Variants of a minibinder against a Bacteroidota VapC ribonuclease

A tyrosine on a loop of the Bacteroidota ribonuclease VapC marks the binding site, beside helices bearing leucines, alanines and several charged residues. All structures and binding outcomes described here were computed, and none came from an assay.

Target sequence: MNGNSLLLDTNAVLYVLAGDETLAAFLNGKDLYLSIISELELLSYKKLTQKETKAITSFLKELKIEGISEEIKHITINIRKATSLKLPDCIIAATSKALSIPLVTSDKQLGAVEGLDVILYER

Starting binder, 69 residues: GDEEMEMMMELALAYIRYLEAMEESPDKKKVFDESVKAADELLEKYPNSELARKMIAIVIEKIIKDYLQ

The binder met the target through helices 1 and 3. Each design was made from the best so far, the incumbent, and compared with it.

Predicted binding after M9->I and R17->K, both in helix 1, was far weaker. Isoleucine kept target L14 and Y45 but lost L42, and lysine did not retain arginine's salt bridge to target E52. Both replacements may have lacked reach, although their effects were not separated. Neither was kept.

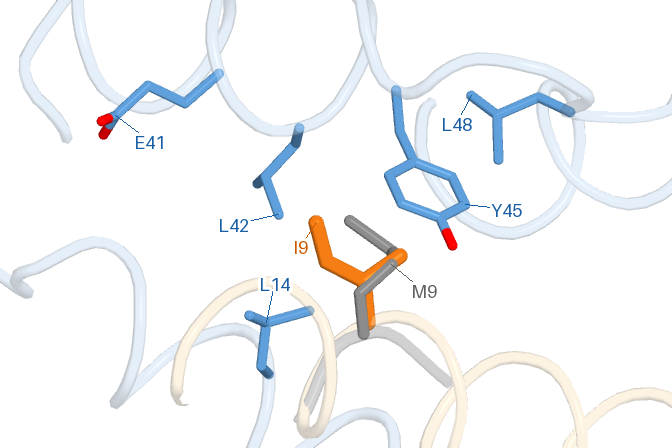
Binder edit M9->I, with the old side chain gray, the new one orange, and target residues including L14, L42 and Y45 blue. These views use one predicted model apiece and draw its polar contacts as dashes; some don't hold up in repeat predictions, and the text doesn't count them.

The A12->Y design was judged far worse than the incumbent in modelled binding and was dropped. In helix 1, alanine had rested against target L17 and A18, whereas tyrosine met L17 and I56. Despite new hydrogen bonds elsewhere, binder Y15 lost target A18 and G19, suggesting that the bulky ring disturbed a close fit.

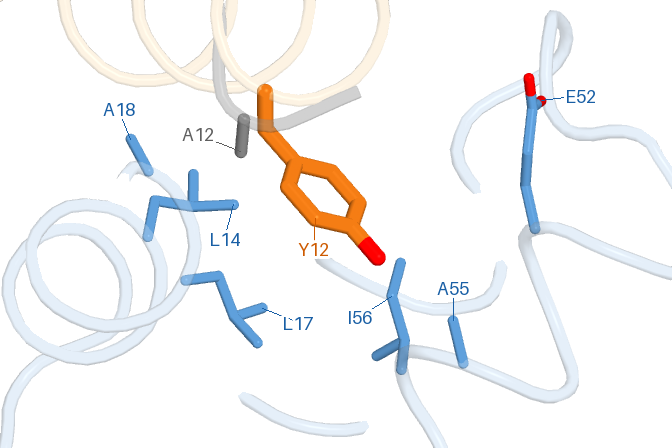
Binder edit A12->Y among target residues including L17, A18 and I56.

As for E20->I, it was predicted to bind far better and became the incumbent. This helix 1 glutamate had touched target K51, while isoleucine lay against both K51 and E52. The edit probably removed repulsion near target E52 and offered a nonpolar surface to the carbon stretches of both side chains. Binder E6 also gained a salt bridge to target K47.

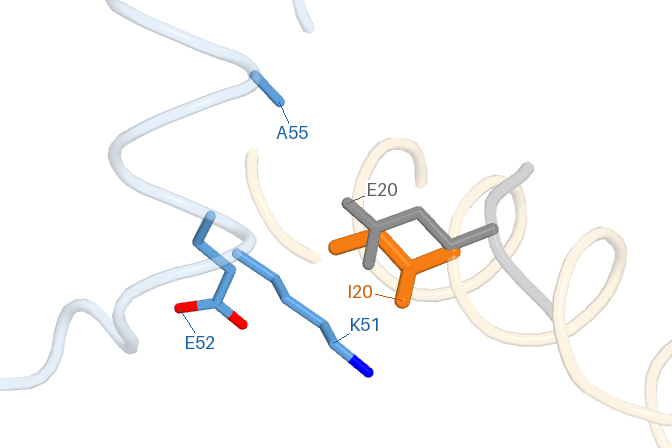
Binder edit E20->I beside target K51, E52 and A55.

The computed interface for Y18->F with I56->Y was better than the incumbent's, and both edits were carried forward. Neither position, in helices 1 and 3 respectively, had a lasting target contact before or after. The contacts did not explain the gain, and neither edit could be credited alone.

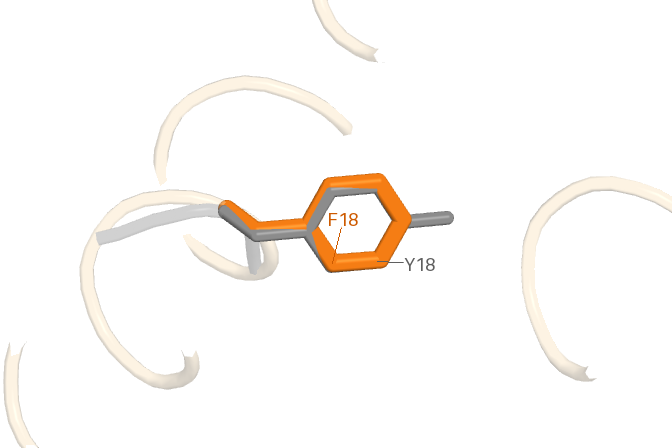
Binder edit Y18->F, with no target residue close enough to draw.

The form carrying E6->A and E61->G was expected to grip the target about as tightly, so the incumbent stood. In helix 1, alanine exchanged the salt bridge to target K47 for a glancing contact with target Y45. In helix 3, glycine lost a faint contact with target R123. Both glutamates appeared dispensable, though a new hydrogen bond from binder E10 to target Y45 may have compensated.

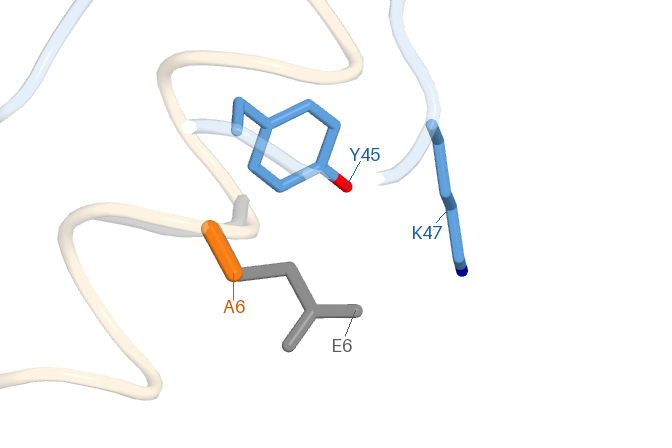
Binder edit E6->A near target Y45 and K47.

With I16->A and R17->W, predicted binding worsened greatly, and the pair was rejected. Binder I16 had packed against target L17 and E52, and binder R17 had formed a salt bridge to E52. Neither replacement held any target contact, and binder I20 lost target E52 too. This stretch of helix 1 probably suffered from the lost packing, the lost charge pair or both.

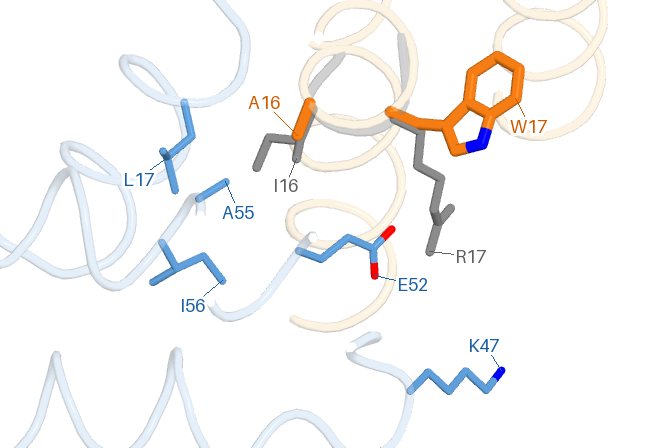
Binder edits I16->A and R17->W, with target residues including L17, K47 and E52.

Modelled binding after K54->W was about the same, and the edit was not kept. In helix 3, lysine had touched target R123 and hydrogen bonded to its backbone. Tryptophan spread across target Y15, S106, Y121, E122 and R123, but losing that bond and some packing at binder M9, A12 and I58 may have offset the broader coverage.

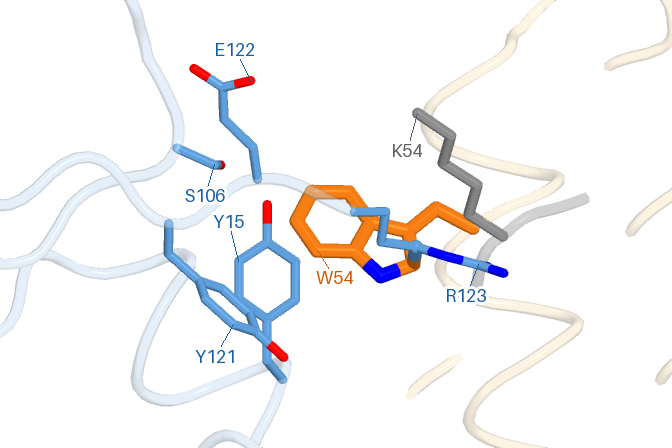
Binder edit K54->W with target Y15, S106, Y121, E122 and R123.

The design with R17->Y and K62->H was judged far worse than the incumbent in computed binding and was discarded. Tyrosine only grazed target E52. Histidine, in helix 3, stayed against target G19 and E21 and added a hydrogen bond to the G19 backbone, but lacked lysine's salt bridge to E21. Removing positive partners from two target glutamates was a plausible cause.

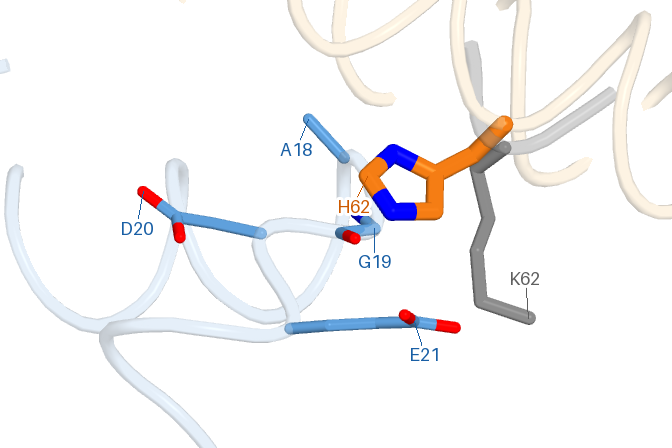
Binder edit K62->H beside target A18, G19, D20 and E21.

In the case of G1->S with L68->N, the design was predicted to bind about equally well and was not adopted. Neither the N-terminal position nor the one at the end of helix 3 engaged the target, before or after. Binder K62 lost its salt bridge to target E21 without evident cost, suggesting that this bridge alone mattered little.

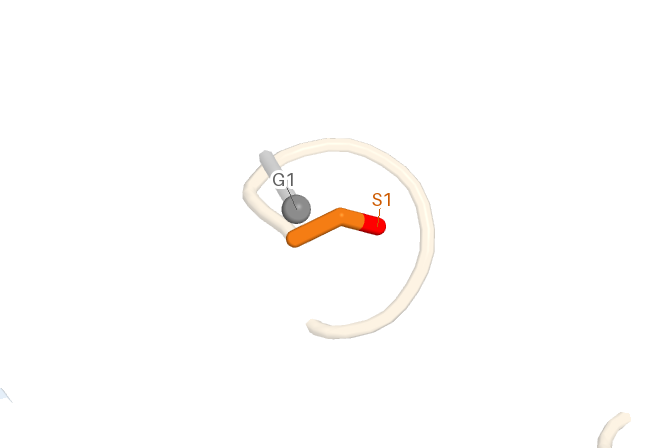
Binder edit G1->S, with no target residue near enough to show.

The modelled interface for K65->L was roughly equal to that of the incumbent, which remained. Lysine, late in helix 3, had formed a salt bridge to target E21, which leucine merely brushed. The pairing may have been too exposed to water to contribute much.

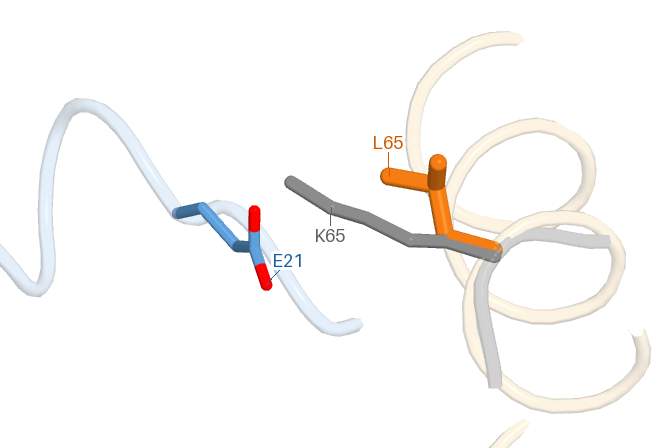
Binder edit K65->L near target E21.

The G1->N form was expected to hold the target about as tightly and was set aside. Like glycine and serine, asparagine at the N-terminus made no persistent target contact.

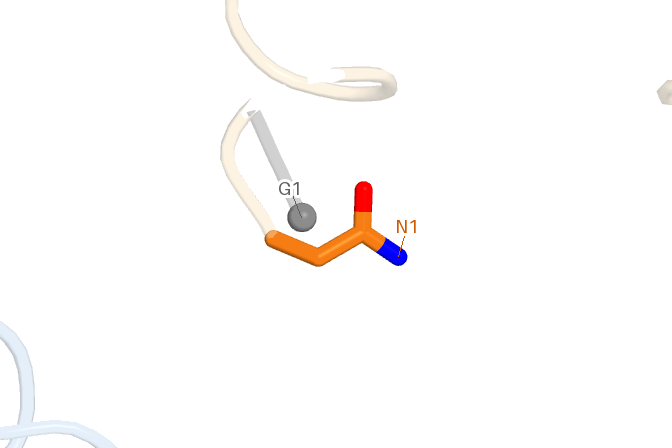
Binder edit G1->N, with no target residue within drawing range.

With P47->K, predicted binding held steady, and the incumbent stayed. This binder loop position engaged the target as neither proline nor lysine, so the added charge apparently found no partner there.

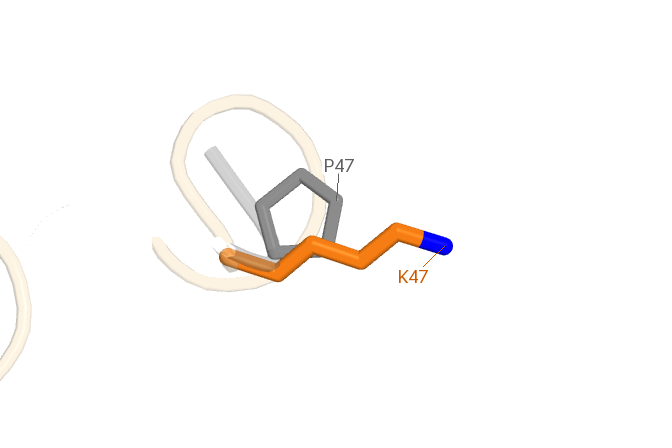
Binder edit P47->K, with no target residue close enough to appear.

Computed binding after I20->E was weaker, so isoleucine was retained. The restored glutamate only skimmed target K51 and E52, while binder I16 and E24 lost their packing against target E52 and K51, respectively. This agreed with the opposite edit in suggesting that a nonpolar side chain suited the position better than an acidic one.

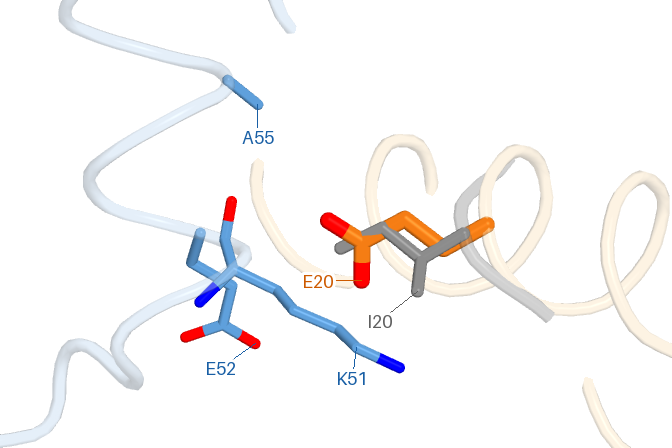
Binder edit I20->E beside target K51, E52 and A55.

The design with M5->R and K37->A was judged equivalent to the incumbent in predicted binding and did not replace it. In helix 1, arginine kept methionine's contact with target T10 and added a hydrogen bond to target N11 and a salt bridge to target E41. However, binder M9 shifted from target L14 and L42 toward L48, possibly cancelling the benefit. Position 37, in helix 2, stayed out of the interface.

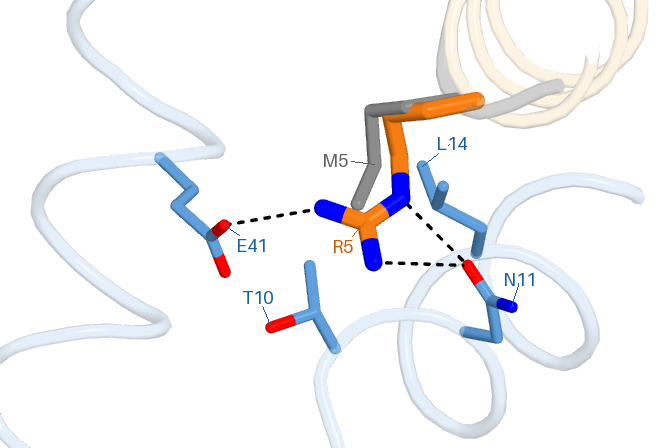
Binder edit M5->R with target T10, N11, L14 and E41.

As for I58->S with K62->Q, both in helix 3, the design was predicted to bind worse and was dropped. Isoleucine had covered target Y15, A18, G19, D20 and R123, whereas serine offered only a hydrogen bond to R123. Glutamine replaced the salt bridge to target E21 with a hydrogen bond. Lost packing seemed the likelier cause, although neither edit was tested alone.

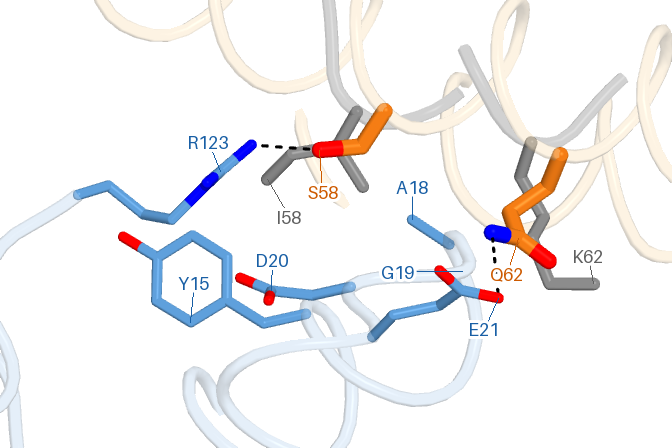
Binder edits I58->S and K62->Q, with target residues including Y15, E21 and R123.

The computed interface for E61->D was about equal to the incumbent's, and the edit was not kept. The shorter acid in helix 3 gave up only a marginal contact with target R123.

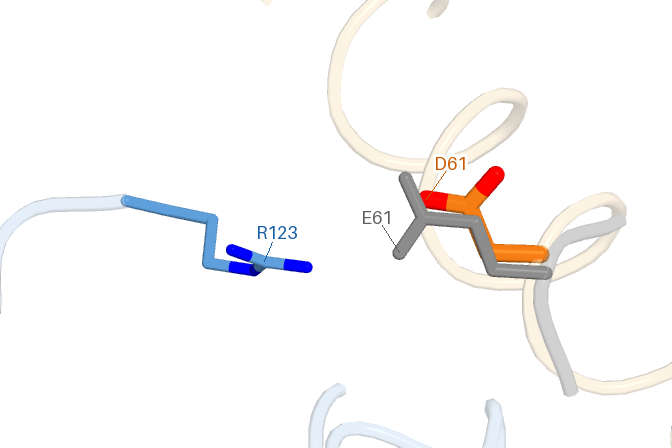
Binder edit E61->D near target R123.

The best design overall carried E20->I, Y18->F and I56->Y. Its predicted binding was far better than that of the start, and its interface was modelled with confidence.

Final sequence: GDEEMEMMMELALAYIRFLIAMEESPDKKKVFDESVKAADELLEKYPNSELARKMYAIVIEKIIKDYLQ

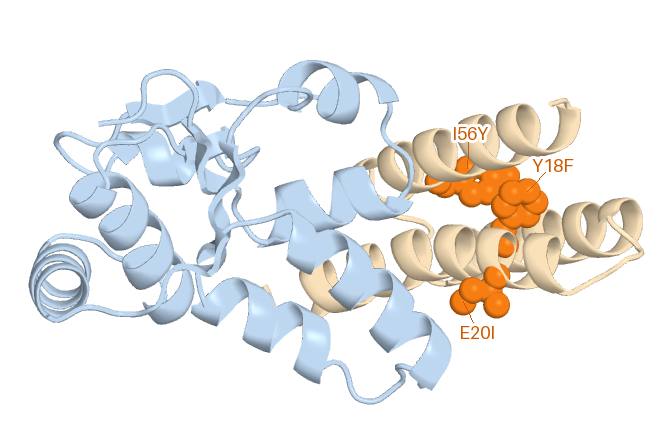
The final complex, with the target pale blue, the binder pale orange, and side chains that differ from the start as orange spheres.

Taken together, the predictions favored a largely nonpolar face on helix 1, with binder M8, M9, L13 and I16 lying across target L14, Y15, L17, L42, Y45 and L48. Single edits gave the clearest preferences: a small alanine over tyrosine at binder position 12, against target L17 and A18, and a hydrophobic isoleucine over glutamate at position 20, against target K51 and E52. Paired edits supported, less directly, keeping binder M9, I16 and especially R17, the partner of target E52, since every design replacing that arginine fared far worse. On helix 3, they favored a hydrophobic I58 across target Y15, A18 and R123, together with K62 near target E21. Binder F18 and Y56 were favored as a pair without contacting the target.

The predictions argued against bulk at binder position 12, an acid at 20 and, more tentatively, an aromatic ring or lysine at 17 and small side chains at 16 and 58. Edits at the binder's ends and at positions 6, 37, 47, 61 and 65 were tolerated, while extra contacts from positions 5 and 54 brought no predicted gain.